Student: The target is ClpS, the ATP-dependent Clp protease adapter protein from Vibrio parahaemolyticus serotype O3:K6: MSKNFEWVTPDSDLLERESTKVQPPKLYNVVLNNDDYTPMDFVIEVLERFFSHDIDKATQIMLKVHYEGKAVCGTYSAEIAETKVAQVTMYARENEHPLLCTMEQA

The starting design is a 66-residue minibinder: DGAIAELAGRVSPERAEEIRRVQRAIRWAKGLPDRKLRRFLVRFLRRRLRELVREGRAEVRRAAAQ

Predicted complex (target, then binder):
């Protein structure tokens, strides 16, 4: 159970049982990967536009990509994560940048 | 500086927060060890701050006219 997101479930207290076989929804991290060609200000723009980060958070994540090779930009359901990867990839290619956006199970 | 702080007290809460976030980002960038990255990022963020300040001053002038 993640504490980083909120969603409204219908009367979810009744759905959480000790013996249940039901697994919670799988969440996926959307990840930006470092490369030597994508400008740093473009990475900040992507983080603000597609992941709704404010400038200070976007700068932090960009620096993590730069220094650590990659960083998680957000965590979403599979369908939303796929959409984010597609949107960021298309935007980067339209601007002639090789920025690699991937997803992985959280 | 004091002029930006005074402006932040006169603009909408949303713009004041945008100014504070950029100032925080500049502070973080100034601590970077890589000189080339530090210079680039501080320059980029200061440009963003100047744009916000210009927008804020225009906002204050419009409010004063009404």
């Amino acid at each position: 159970m993640s504490k980083n997101f909120e969603w409204v479930t219908p009367d979810s207290d009744l759905l959480e049982r000790e013996s249940t076989k039901v697994q919670p929804p799988k969440l996926y991290n959307v990840v930006l990967n470092n490369d030597d060609y994508t400008p740093m200000d473009f990475v900040i723009e992507v983080l603000e536009r597609f992941f709704s980060h404010d400038i200070d958070k976007a700068t932090q994540i960009m620096l993590k990509v730069h220094y650590e090779g990659k960083a998680v930009c957000g965590t979403y359901s599979a369908e939303i994560a796929e959409t984010k990867v597609a949107q960021v990839t298309m935007y980067a290619r339209e601007n002639e940048h090789p920025l690699l956006c991937t997803m992985e199970q959280a | 500086d004091g002029a930006i702080a005074e402006l932040a007290g006169r603009v909408s809460p949303e713009r004041a927060e945008e100014i504070r976030r950029v100032q925080r980002a500049i502070r973080w960038a100034k601590g970077l060890p890589d000189r080339k990255l530090r210079r680039f990022l501080v320059r980029f963020l200061r440009r963003r701050l100047r744009e916000l300040v210009r927008e804020g001053r225009a906002e204050v002038r419009r409010a004063a006219a009404q």

Where do they meet?

Tutor: On a mostly helical surface of ClpS, where Met40, Ile44, Ile55, Met62, Leu63 and Tyr67 offer hydrophobic packing alongside the acidic Asp41, Glu48, Asp54 and Asp56. The binder faces it with its second and third helices. Every structure and binding outcome here comes from computation rather than experiment. Each step builds on the parent, the best design so far.

Student: Do A8V and R21Q strengthen or weaken the complex?

Tutor: They are predicted to weaken it, so the parent stays. The binder's Arg21, on helix 2, forms salt bridges with target Asp54 and Asp56, while its loop residue Ala8 has no stable contact. The variant cannot be placed reliably. Neutral glutamine probably gives up useful charge pairing, though A8V may contribute.

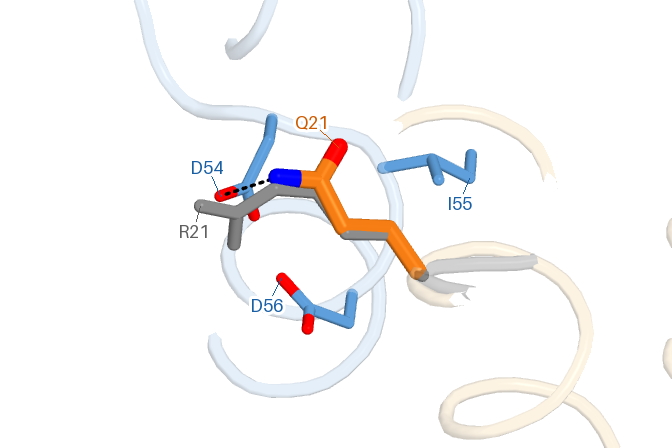
R21Q is shown with the old side chain in gray, the new one in orange, and target Asp54, Ile55 and Asp56 in blue. Here and below, any dashes link polar atoms that lie close in one sampled model; the text counts only contacts that most of the models share.

Student: Do R21Y and R48V make the binder less effective?

Tutor: Yes, far less, by prediction. Besides Arg21, the binder gives up Arg48 on helix 3, which pairs with target Glu48. No convincing pose emerges, plausibly because both helices lose charged anchors.

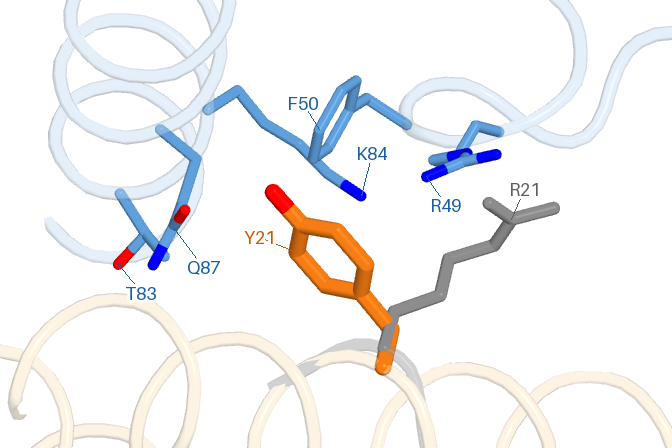
R21Y is shown near target Arg49, Phe50 and Lys84, with the old binder laid onto the new pose.

Student: R21N with A25Y: keep or toss?

Tutor: Toss; modelled binding worsens. The binder's small Ala25, on helix 2, rests against target Asp56. Tyrosine may crowd that spot, and asparagine cannot replace arginine's salt bridges, but the pose is uncertain and the effects are inseparable.

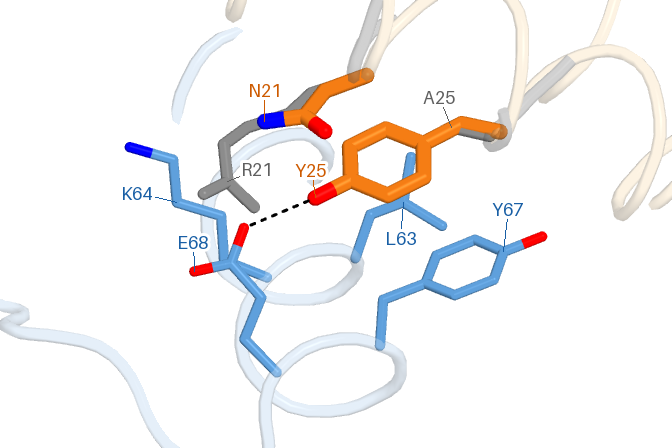
A25Y and R21N are shown with target Leu63, Lys64, Tyr67 and Glu68, the old binder overlaid on the new pose.

Student: Assess whether R24K and F40L damage binding.

Tutor: They do; predicted binding suffers badly. In the parent, Arg24 on helix 2 pairs with target Asp56, and Phe40 on helix 3 lies against target Met40 and Asp41. The substitutions preserve charge and hydrophobicity, yet leave no dependable pose, suggesting that shape or reach matters at one or both positions.

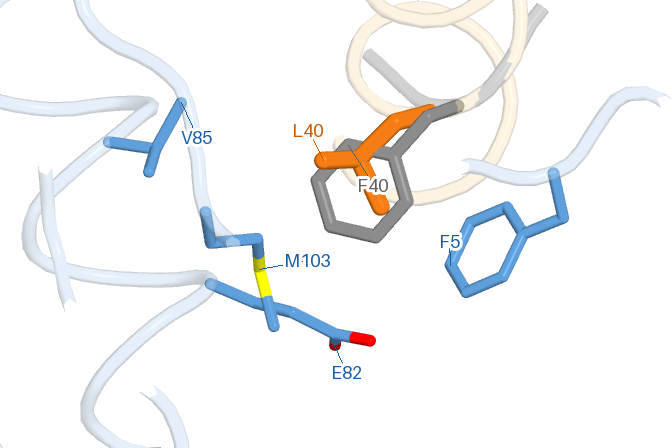
F40L is shown near target Phe5, Val85 and Met103, with the old binder superimposed on the new pose.

Student: Is A63R bad news for binding?

Tutor: Neither good nor bad: the prediction is about the same, and the parent stays. Neither side chain at this position, late in helix 3, holds a contact with ClpS. Elsewhere, binder Trp28 gains packing against target Thr59, while binder Arg21 loses its packing against Asp56.

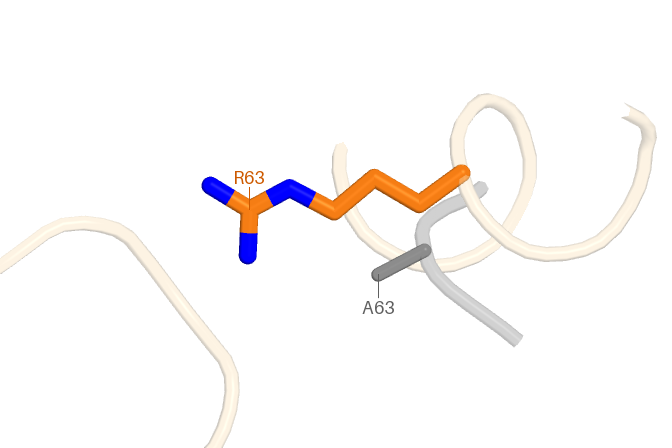
A63R is shown with no target residue close enough to draw.

Student: Do V22Y and L41Y strengthen or weaken the complex?

Tutor: They weaken it greatly in the model. The binder's Val22, on helix 2, touches target Ile55, and its Leu41, on helix 3, sits against target Met62 and Leu63. Bulky tyrosines with polar tips may fit these hydrophobic spots poorly, although there is no trustworthy pose to confirm it.

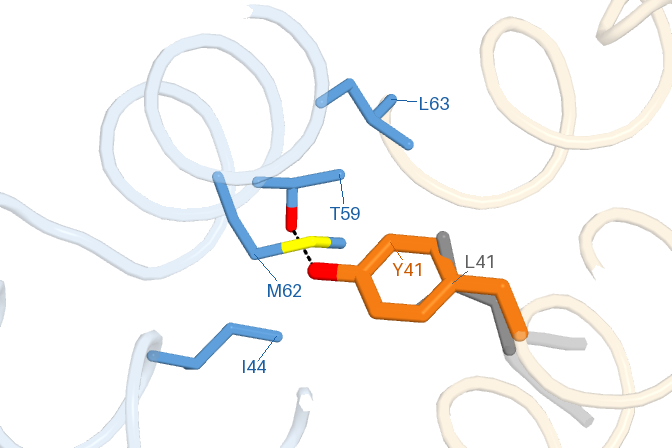
L41Y is shown with target Ile44, Thr59, Met62 and Leu63.

Student: Does L37V make the binder less effective?

Tutor: No, it is predicted to be more effective, and this becomes the parent. Leu37, on the binder's helix 3, contacts target Met40, Leu63 and Tyr67; valine retains only Met40, while binder Trp28 picks up target Thr59. A shorter side chain might let the helices settle differently, but the contacts alone do not explain the gain.

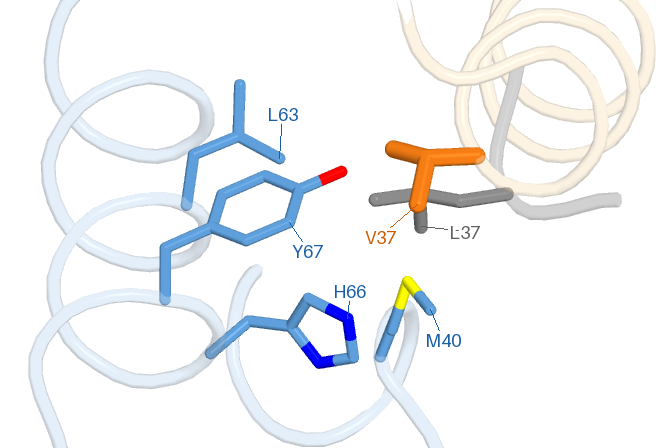
L37V is shown with target Met40, Leu63, His66 and Tyr67.

Student: R24N with R48L: keep or toss?

Tutor: Toss; computed binding is far worse. Neutral residues replace the arginines that pair with target Asp56 and Glu48, and the binder finds no clear placement. This again suggests that the acidic surface favors positive partners, without isolating either arginine.

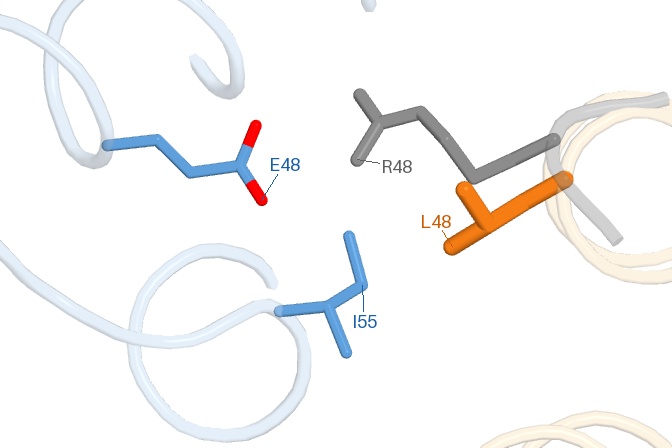
R48L is shown with target Glu48 and Ile55.

Student: Assess whether D1G and R35P damage binding.

Tutor: They don't; predicted binding is about level, and neither is carried forward. Binder position 1, at the chain's tip, and position 35, early in helix 3, make no lasting target contact before or after. Proline is often tolerated near a helix's start. Binder Arg21 and Ala25 firm up against target Asp56, without evident benefit.

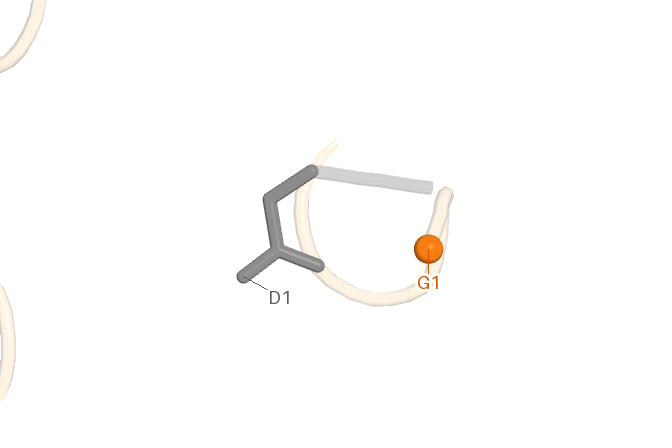
D1G is shown with the old binder laid onto the new pose and no target residue within drawing range.

Student: Are E6F and A25L bad news for binding?

Tutor: No, they are very good news in the prediction, and both enter the parent. The binder's Ala25 only grazes target Asp56, whereas Leu25 packs against Ile55. Binder Arg21 also gains packing with Ile55 and a salt bridge to Asp56, although binder Arg24, Trp28 and Leu32 lose their respective contacts with Asp56, Gln60 and Leu63. Position 6, on helix 1, stays off the interface, so leucine's hydrophobic fit is the likelier cause, though this step does not isolate it.

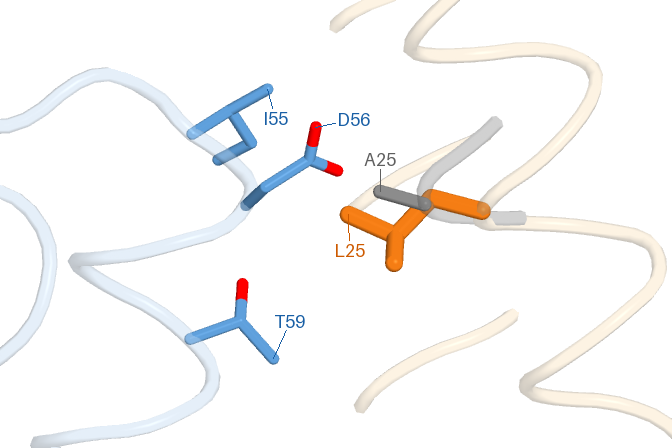
A25L is shown with target Ile55, Asp56 and Thr59.

Student: Does R21Y alone strengthen or weaken the complex?

Tutor: It sharply weakens the modelled complex. Tyrosine still touches target Asp56, but loses the salt bridge and the packing against Ile55. Binder Arg47 also loses a salt bridge to target Asp41, and a gained contact between binder Val37 and target Met40 does not compensate. This single substitution shows that Arg21 matters, probably through its charge and long reach.

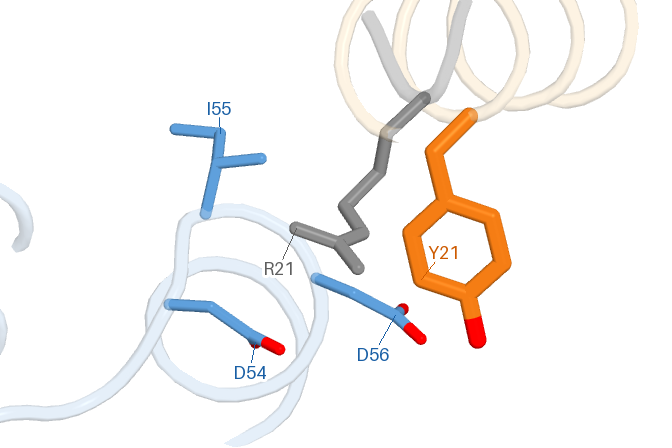
R21Y is shown with target Asp54, Ile55 and Asp56.

Student: F40V: keep or toss?

Tutor: Toss, though expected binding slips only slightly. Phenylalanine spans target Met40 and Asp41, while valine reaches just Met40, and binder Leu41 loses target Leu63. New packing of binder Leu25 against Thr59, and binder Val37 against Met40, may cushion the loss of the ring.

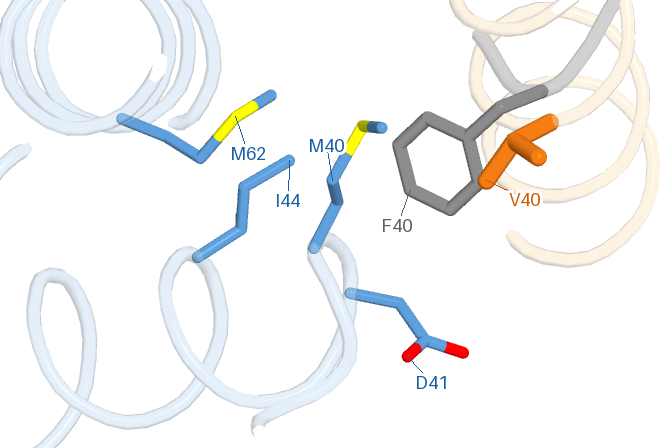
F40V is shown with target Met40, Asp41, Ile44 and Met62.

Student: Assess whether E18S and L32M damage binding.

Tutor: They don't; predicted binding improves, and this is the new parent. Binder position 18, on helix 2, has no stable contact either way. In the loop, Met32 brushes target Leu63 and Tyr67, where the parent's Leu32 makes no lasting contact. Flexible methionine may help, as may removing a negative charge from a binder facing an acidic site, but such light contacts settle little.

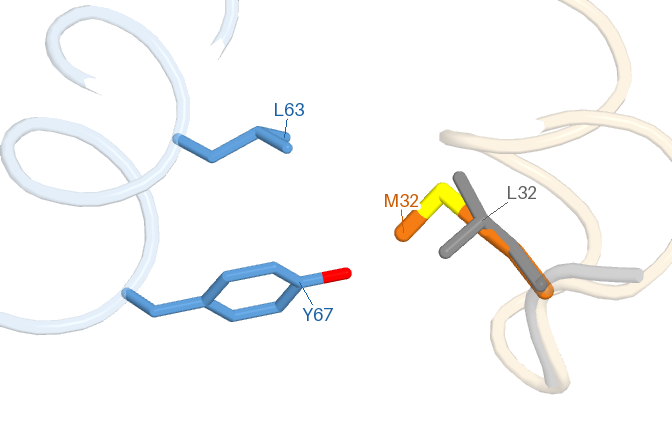
L32M is shown with target Leu63 and Tyr67.

Student: Are L25H and V37I bad news for binding?

Tutor: Yes, very bad news, as computed. Binder His25 leaves target Ile55 for Trp7, Thr59 and Asp56, hydrogen-bonding to the last. Binder Ile37 presses against target Met40 and His66, where valine only skims Leu63, His66 and Tyr67. Binder Arg24 and Trp28 gain contacts near the target's N-terminus, but binder Asp34 loses its hydrogen bond and packing with Tyr67. The new contacts apparently cannot replace those lost, and either substitution could be responsible.

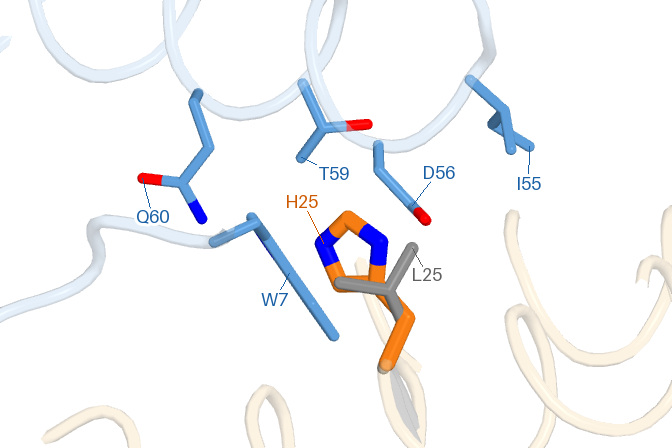
L25H is shown with target Trp7, Ile55, Asp56 and Thr59, the old binder overlaid on the new pose.

Student: Does L41S strengthen or weaken the complex?

Tutor: It is predicted to weaken it severely. The parent's Leu41 nestles against target Thr59 and Leu63; with serine, no reliable pose remains. A small polar side chain probably leaves that hydrophobic space unfilled.

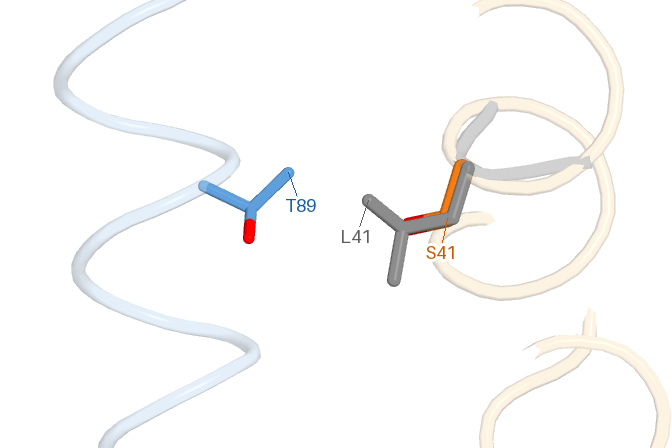
L41S is shown near target Thr89, with the old binder superimposed on the new pose.

Student: Do R21Y and F40N make the binder less effective?

Tutor: Yes, far less in the model. The binder gives up Arg21's salt bridges to target Asp54 and Asp56, and polar asparagine replaces the ring covering target Met40, Asp41 and Ile44. The resulting placement is uncertain. R21Y is already costly alone, so the share due to F40N is unknown.

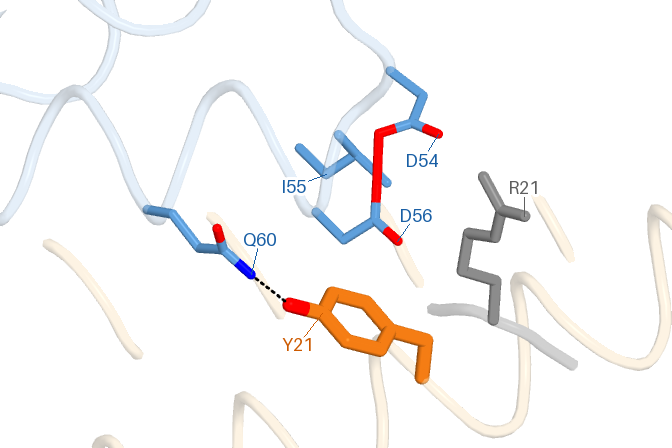
R21Y is shown with target Asp54, Ile55, Asp56 and Gln60.

Student: Which design comes out best overall?

Tutor: The one carrying E6F, E18S, A25L, L32M and L37V: DGAIAFLAGRVSPERAESIRRVQRLIRWAKGMPDRKVRRFLVRFLRRRLRELVREGRAEVRRAAAQ

It is predicted to bind far better than the start, with a confidently modelled interface.

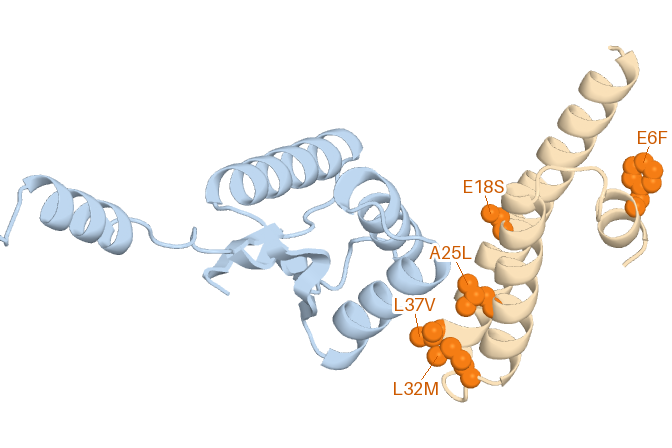
The final complex is shown with the target in pale blue, the binder in pale orange, and side chains that differ from the start as orange spheres.

Student: So what does this target want from a binder?

Tutor: The predictions favor hydrophobic packing flanked by positive charge. Binder Arg21 pairs with target Asp54 and Asp56, and binder Arg48 with Glu48. The binder's Leu25, Phe44 and Leu45 gather around target Ile55, its Phe40 covers Met40, Asp41 and Ile44, and its Leu41 and Trp28 meet Leu63. Binder Asp34 adds a hydrogen bond to target Tyr67.

Single substitutions give the firmest preferences: arginine at 21, leucine at 41, valine over leucine at 37 and, more mildly, phenylalanine at 40. Support for Leu25, Met32 and Arg48 comes only from paired substitutions. The predictions argue against neutralizing the arginines that face acidic residues, and against putting polar side chains or bulky tyrosines into the hydrophobic core of the interface.